# Antibody Fv variants against a cyclophilin TM1367-like domain

The target was a bacterial cyclophilin TM1367-like domain-containing protein.

Target sequence: MRKIVIRAGGVSIRAKLLDTPTAERIWAALPIEAAARTWGEEVYFDAPVSSAAEPDARVVVKPGDIAFWPDGDAIAIGFGPTPLSRTRGEIRLAGPSNVWAKALDDVRQLKCVHPGVAISIQEDG

Starting Fv, numbered sequentially along each chain: VH: QVQLVQSGAEVKKPGASVKVSCKAFGYTFNELRVHWVRQAPGQGLEWVGWIFPMFDKTKYAQKFQGRVTMTRDTSISTAYMELSRLRSDDTAVYYCARLNIEGVYYMLDVWGQGTMVTVSS VL: DIQMTQSPSSVSASVGDRVTIACRASQDILSYLNWYQQRPGKAPQLLIYAASTLQSGVPSRFSGSGSGTDFTLTINSLQPEDFATYYCQQMYSAYSTFGGGTKLEIK

Structure prediction before any mutation:
């Protein structure tokens, strides 16, 4: 079971990788460094990989789903409503996205992350 | 009610540039991508690329990489496509179209009327 | 690039006929396939998305089927307004592509 740590400023989110093509490509690109952007209750950032939409791509995700947005080549972590959400309980991404990891820590900690905050993803040893 | 209205026909010389506009009505412009598709006379549809206005993110077909630039002005709900170093085989009708999403599926559900660009030799 | 191949390139048919148009993708695109109708001198219009789902307002004589690499558009009981060119489109990739088109002409 492959694990990573996502750091965003003072926040650390541990996650486990799923067995998906997107997860393989992201793993092979570690370590990743980026700058955070925000979009409602979502932190997203550029990833140095591309991947096509997978069979189980989805637009609506659950807390703890860590997704890759193929159209934007970006990793997206939603933790509440976004500008496209249809209800307060819905985490709706910008388009169909591949869930490639599951958070082991509470992603609502990302609420304090501002645009421009340094992001890193590393193997969790 | 949802409508895309494009700028008028243009005649250009080889080597020039053209900038076509696409103004959106009846929906929140920055929430959905705008695609550009062209059609040479008597030919099929050819995808040029898209812009996502909210994120200012673009993707271009490889054939047009380096010659096309897609931009937007969200204050007037308008997308633009600029094609440079024009050649006679760029003569085509250029359409803008709105991307919509149902579930996980994408579709171009509303199209502009098209803009004829003629590049005379 | 994912290539989309349509067949036939043209077909001649009469009002009331049943017509089938094929579209083949160069790789598996699941059900991320759309069909468009383009009447002469007009912009394309969406008919079908997700391989088989009819767009709102599209008559039930249109149907789509297939998944993976092989897709079919069927028009039952052709009407005069159905004489047009039909295009398939994959939206599996962020880099979309269209088929070459099938022109449906009145016999």
């Amino acid at each position: 079971m492959r694990k990573i740590v996502i750091r965003a400023g003072g926040v650390s989110i541990r996650a486990k990788l799923l067995d998906t093509p997107t997860a393989e490509r992201i793993w092979a690109a570690l370590p990743i460094e980026a700058a955070a952007r925000t979009w409602g209750e979502e932190v997203y950032f550029d990833a140095p990989v591309s991947s096509a939409a997978e069979p189980d791509a989805r637009v609506v995700v659950k807390p703890g789903d860590i997704a890759f947005w193929p159209d934007g080549d970006a990793i997206a972590i939603g933790f509440g409503p976004t500008p496209l959400s249809r209800t307060r309980g819905e985490i709706r991404l910008a388009g169909p996205s591949n869930v490639w990891a599951k958070a082991l820590d509470d992603v609502r900690q990302l609420k304090c992350v501002h645009p421009g905050v340094a992001i890193s993803i590393q193997e969790d040893g | 009610q949802v409508q895309l209205v494009q700028s008028g026909a243009e005649v250009k010389k080889p080597g020039a540039s053209v900038k076509v506009s696409c103004k959106a009505f009846g929906y929140t412009f920055n929430e959905l991508r705008v695609h550009w598709v062209r059609q040479a006379p008597g030919q099929g549809l050819e995808w040029v690329g898209w812009i996502f206005p909210m994120f200012d993110k673009t993707k271009y077909a490889q054939k047009f990489q380096g010659r096309v630039t897609m931009t937007r002005d969200t204050s007037i709900s308008t997308a633009y496509m600029e094609l440079s170093r024009l050649r006679s085989d760029d003569t085509a009708v250029y359409y803008c179209a709105r991307l919509n999403i149902e579930g996980v599926y994408y579709m171009l559900d509303v199209w502009g009327q098209g803009t004829m660009v003629t590049v005379s030799s | 690039d994912i290539q989309m191949t349509q067949s036939p390139s043209s077909v001649s048919a009469s009002v009331g006929d049943r017509v089938t148009i094929a579209c083949r993708a160069s790789q598996d695109i699941l059900s991320y396939l759309n069909w468009y109708q383009q009447r002469p001198g007009k912009a394309p219009q969406l008919l079908i998305y997700a391989a088989s789902t009819l767009q709102s307002g599209v008559p039930s004589r249109f149907s789509g089927s297939g998944s993976g690499t092989d897709f079919t558009l069927t028009i039952n009981s052709l009407q005069p307004e159905d004489f047009a060119t039909y295009y398939c489109q994959q939206m599996y990739s962020a880099y979309s592509t269209f088929g070459g088109g099938t022109k449906l002409e009145i016999k």

Every structure and binding outcome below was computed rather than measured.

## Heavy-chain CDR-H1 at target Asp71

Once heavy-chain p.Arg33Asp was in the sequence, predicted affinity was far lower than that of the starting design. Arg33 had lain against target Asp71 and formed a salt bridge with it, whereas the variant could not be placed reliably on the target. Reversing the charge probably turned an attraction into a repulsion, and the starting Fv remained the working design.

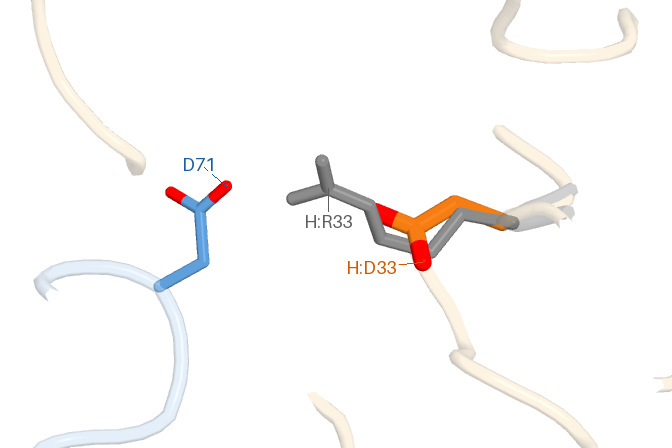
Heavy-chain p.Arg33Asp overlaid on the earlier pose beside target Asp71, with the old side chain gray, the new one orange and the target blue. Here and below, any dashes link polar atoms that lie close in one sampled model; the description keeps to bonds found in a majority of the models.

With heavy-chain p.Arg33Asn, the binder was predicted to grip the target far less well. Again, no dependable pose emerged. Asparagine is neutral, so repulsion alone could not explain both results, and the position appeared to need arginine's positive charge, its reach, or both. Arg33 was kept.

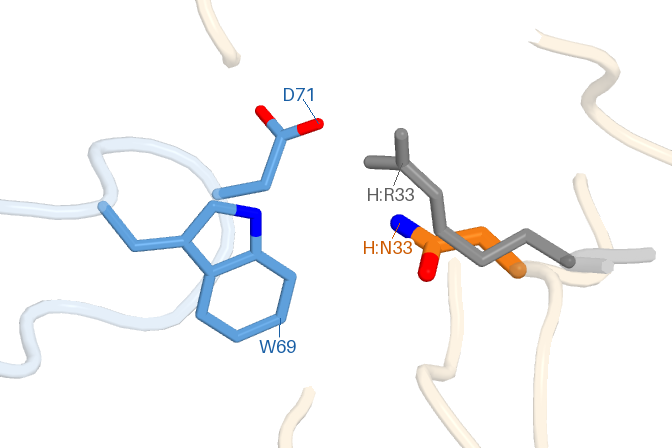
Heavy-chain p.Arg33Asn with target Trp69 and Asp71.

## Aromatic side chains of CDR-L3, CDR-H2 and CDR-H3

The computed affinity of the light-chain p.Tyr92Ile variant came out far behind that of the working design. Tyr92 had rested on target Ala52 and hydrogen-bonded to the backbone of target Ala53. Isoleucine has neither ring nor hydroxyl and plausibly could not replace these contacts, although the variant's pose was too uncertain to confirm this. Tyr92 stayed.

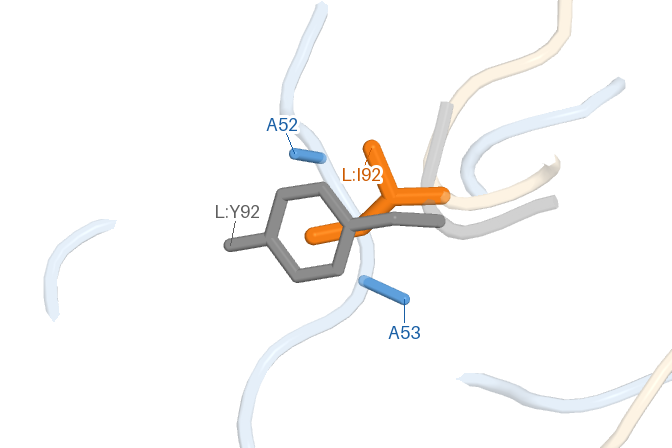
Light-chain p.Tyr92Ile with target Ala52 and Ala53.

For the heavy-chain p.Phe55Val variant, the interface was predicted to bind far more weakly. Phe55 had sat against a largely aromatic patch formed by target Trp39, Tyr44, Trp69 and Ala94, while the variant gave no trustworthy binding geometry. Valine is also hydrophobic but was probably too short to cover this surface. The mutation was dropped.

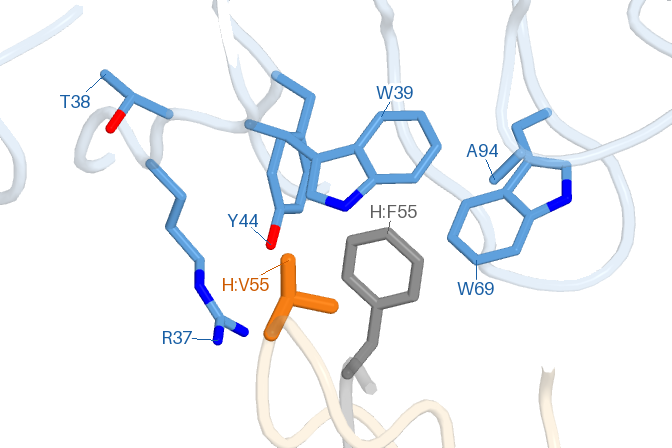
Heavy-chain p.Phe55Val with target residues including Trp39, Tyr44, Trp69 and Ala94.

Once heavy-chain p.Tyr106Val was introduced, the binder was expected to hold the target far more loosely. Tyr106 had hydrogen-bonded to target Asp71 and lain against both it and target Pro96. The variant could not be positioned with confidence, but a short nonpolar side chain has nothing to offer a carboxylate, which may account for the loss. The working design was unchanged.

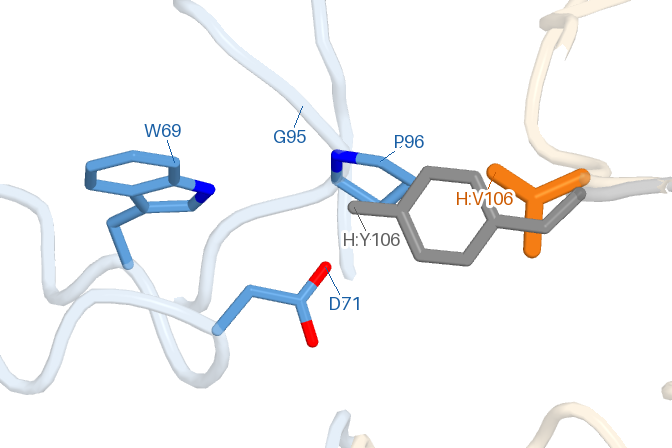
Heavy-chain p.Tyr106Val overlaid on the earlier pose, with target Trp69, Asp71, Gly95 and Pro96.

Judged against the working design, heavy-chain p.Tyr106Lys conferred improved predicted binding. The hydrogen bond and ring contacts of tyrosine gave way to a salt bridge with target Asp71, which already paired with heavy-chain Arg33. Together with the valine result, this suggested that reaching Asp71 with a complementary polar group mattered more here than an aromatic ring. Lys106 was carried forward.

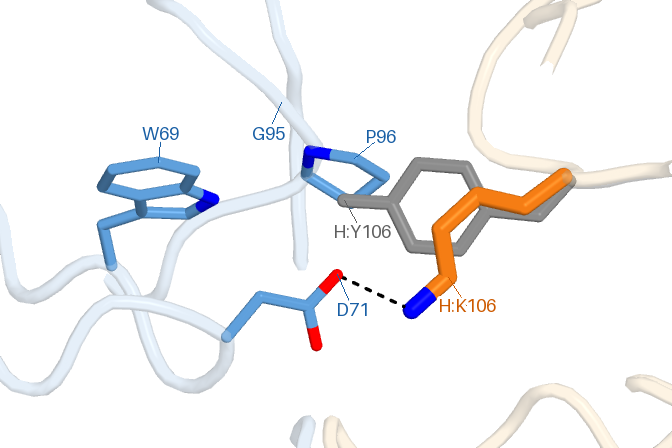
Heavy-chain p.Tyr106Lys with target Trp69, Asp71, Gly95 and Pro96.

## CDR-L3 and CDR-H3 beside the target loops

Once light-chain p.Ser93Tyr was in the sequence, predicted affinity was essentially unchanged. Ser93 had only grazed target Asp71, whereas Tyr93 lay against target Ser50 and Ser51. Elsewhere, heavy-chain Lys106 settled against target Asp71 and light-chain Tyr32 gained a hydrogen bond to the backbone of target Ala53, but heavy-chain Val104 lost contact with target Pro96. The added contacts brought no evident net benefit, and Ser93 was retained.

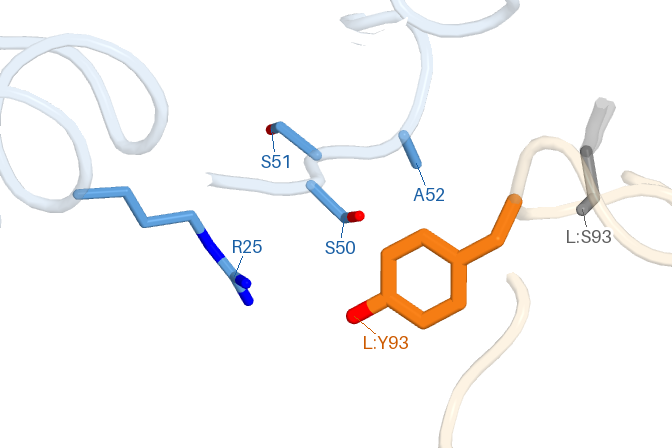
Light-chain p.Ser93Tyr with target Arg25, Ser50, Ser51 and Ala52.

With heavy-chain p.Ile101Phe, the modelled binder gripped the target less well. Ile101 had lightly brushed target Ala94, Gly95 and Pro96. Phe101 made no persistent contact with the target, although heavy-chain Lys106 gained packing against target Asp71. The larger ring may have fitted poorly within CDR-H3, and it was not kept.

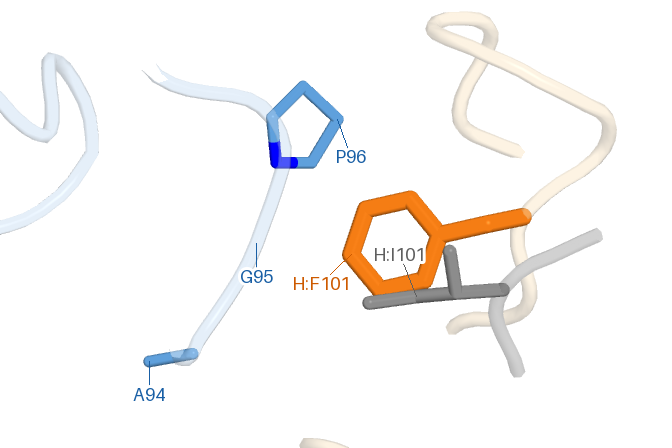
Heavy-chain p.Ile101Phe with target Ala94, Gly95 and Pro96.

## Heavy-chain CDR-H2 and neighbouring CDR-H1

The predicted affinity of the heavy-chain p.Phe55Leu variant came out ahead of that of the working design. Before this step, Phe55 contacted target Trp39, Tyr44 and Ala94. Leu55 instead nestled against target Trp39 and Trp69, and its backbone hydrogen-bonded to target Arg37. Heavy-chain Trp50 took over contact with target Trp69 from heavy-chain Phe52, and heavy-chain Lys59 gained a hydrogen bond to the backbone of target Asp71. Leucine, longer than valine and more flexible than phenylalanine, may have reached the tryptophans while letting its neighbours settle. It joined Lys106 in the working design.

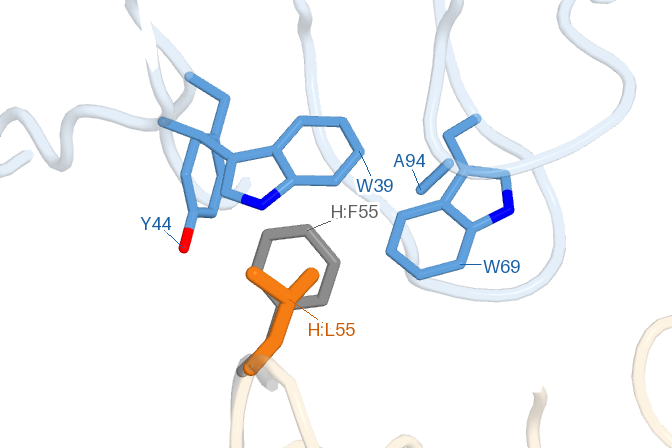
Heavy-chain p.Phe55Leu with target Trp39, Tyr44, Trp69 and Ala94.

For the heavy-chain p.Leu32His variant, the interface was computed to bind better. Neither Leu32 nor His32 touched the target consistently, so the contacts did not explain the gain. An indirect effect on CDR-H1 was possible, since the flanking heavy-chain Glu31 and Arg33 both met the target. His32 was carried forward.

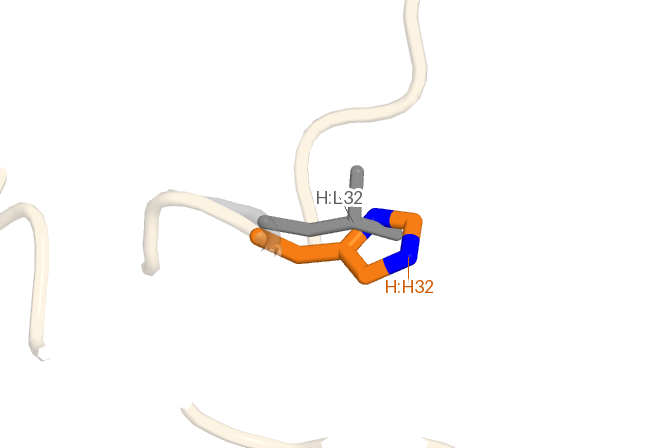
Heavy-chain p.Leu32His, with no target residue close enough to be drawn.

Once heavy-chain p.Trp50Val was introduced, the binder was predicted to bind far more loosely. Trp50 had pressed against target Trp69 and Asp71, whereas Val50 kept no stable contact. Heavy-chain Phe52 picked up those target residues and heavy-chain Arg33 gained a hydrogen bond to the backbone of target Ala94, but heavy-chain Lys57 lost its salt bridge with target Asp46. The rearrangement apparently could not make up for the missing indole, and Trp50 stayed.

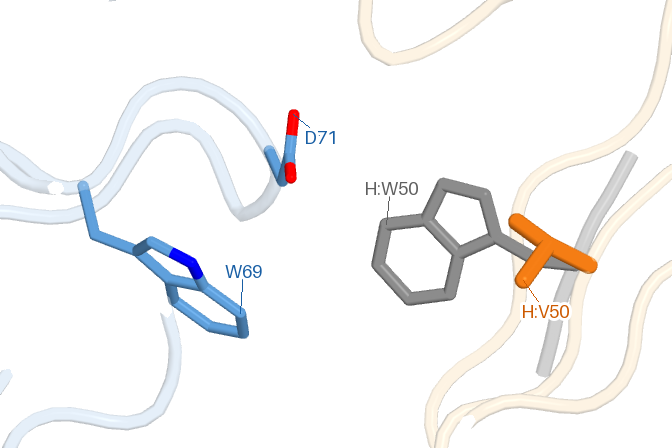
Heavy-chain p.Trp50Val with target Trp69 and Asp71.

## Light-chain CDR-L3 and heavy-chain residues facing target Ala94

Judged against the working design, light-chain p.Ser93His conferred no appreciable change in predicted binding. Serine's glancing contact with target Asp71 was lost, and His93 found no lasting partner on the target. As with tyrosine, the result suggested that this position contributed little. Ser93 was left in place.

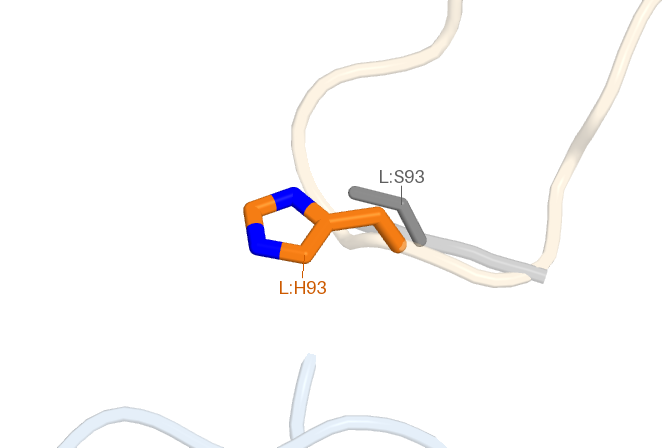
Light-chain p.Ser93His, with no target residue near enough to appear.

Once heavy-chain p.Ile101Phe was in the sequence, this time alongside heavy-chain Leu55 and His32, predicted affinity was far lower. Ile101 had skimmed target Val59, Ala94, Gly95 and Pro96. Phe101 lay against target Gly95, while heavy-chain Lys59 lost its hydrogen bond to the backbone of target Asp71. The ring was unfavorable in both backgrounds, which suggested limited room despite isoleucine's faint contacts. Ile101 was retained.

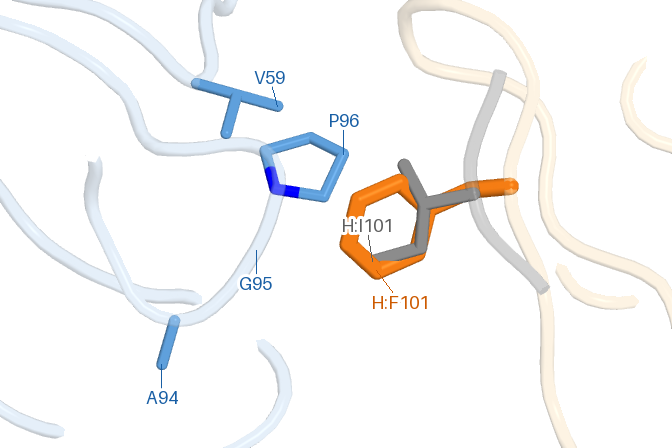
Heavy-chain p.Ile101Phe with target Val59, Ala94, Gly95 and Pro96.

With light-chain p.Tyr92Thr, the binder was expected to grip the target far less well. Tyrosine's packing against target Ala52 was replaced by a hydrogen bond between the backbones of Thr92 and target Ala53. Heavy-chain Lys59 gained contact with target Gly72 but lost its hydrogen bond to the backbone of target Asp71. Since both nonpolar isoleucine and polar threonine fared poorly, the position probably needed the broad ring or did not tolerate β-branching. The mutation was discarded.

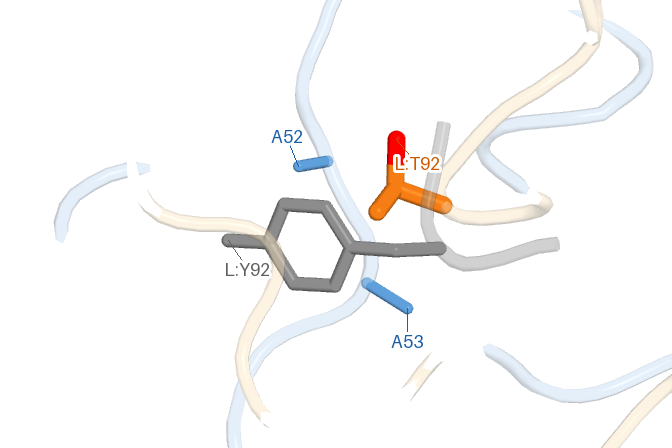
Light-chain p.Tyr92Thr with target Ala52 and Ala53.

The modelled affinity of the heavy-chain p.Phe52Leu variant came out far behind that of the working design. Phe52 had rested on target Ala94, whereas Leu52 met target Trp69. Heavy-chain Lys59 again exchanged its hydrogen bond to the backbone of target Asp71 for contact with target Gly72. The substitution favored at heavy-chain position 55 thus did not transfer to position 52, perhaps because the ring was needed to reach target Ala94 and hold CDR-H2 in place. Phe52 was kept.

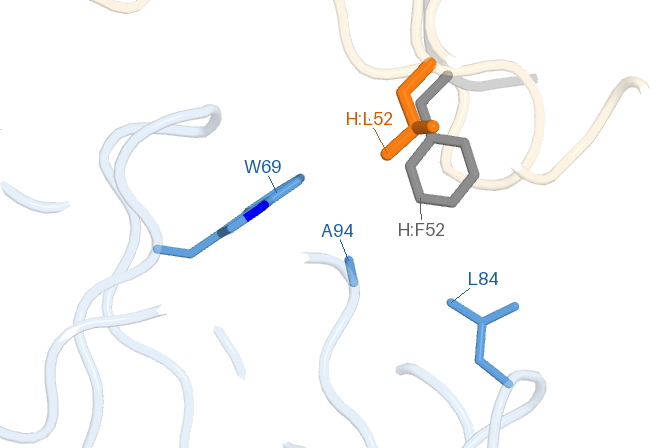
Heavy-chain p.Phe52Leu with target Trp69, Leu84 and Ala94.

## The interface as a whole

The best design carried heavy-chain p.Leu32His + p.Phe55Leu + p.Tyr106Lys and an unchanged light chain. It was predicted to bind far better than the starting Fv, and its interface was modelled with confidence.

Its sequence was: VH: QVQLVQSGAEVKKPGASVKVSCKAFGYTFNEHRVHWVRQAPGQGLEWVGWIFPMLDKTKYAQKFQGRVTMTRDTSISTAYMELSRLRSDDTAVYYCARLNIEGVYKMLDVWGQGTMVTVSS VL: DIQMTQSPSSVSASVGDRVTIACRASQDILSYLNWYQQRPGKAPQLLIYAASTLQSGVPSRFSGSGSGTDFTLTINSLQPEDFATYYCQQMYSAYSTFGGGTKLEIK

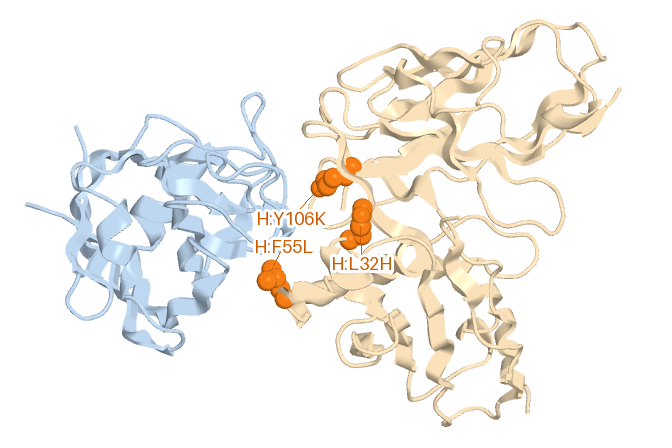
The whole final complex, with the target pale blue, the binder pale orange and the side chains of heavy-chain His32, Leu55 and Lys106 as orange spheres.

The predictions favored positive charge facing the target's aspartates. Target Asp71 was central, forming salt bridges with heavy-chain Arg33 and Lys106 and lying against heavy-chain Trp50 and light-chain Ala94. Heavy-chain Lys57 and Lys59 paired with target Asp46 and Asp73, respectively, although neither lysine was varied.

Around these charges, the predictions favored hydrophobic side chains sized to each site: leucine at heavy-chain position 55 against target Trp39 and Trp69, and aromatic rings at heavy-chain positions 50 and 52 and light-chain position 92. Histidine was preferred to leucine at heavy-chain position 32 for reasons the contacts did not reveal, while light-chain position 93 tolerated both replacements tried. The changes to avoid were an acidic or short neutral residue at heavy-chain position 33, valine at heavy-chain positions 55 and 106, smaller aliphatic or β-branched residues in place of the retained rings, and phenylalanine at heavy-chain position 101.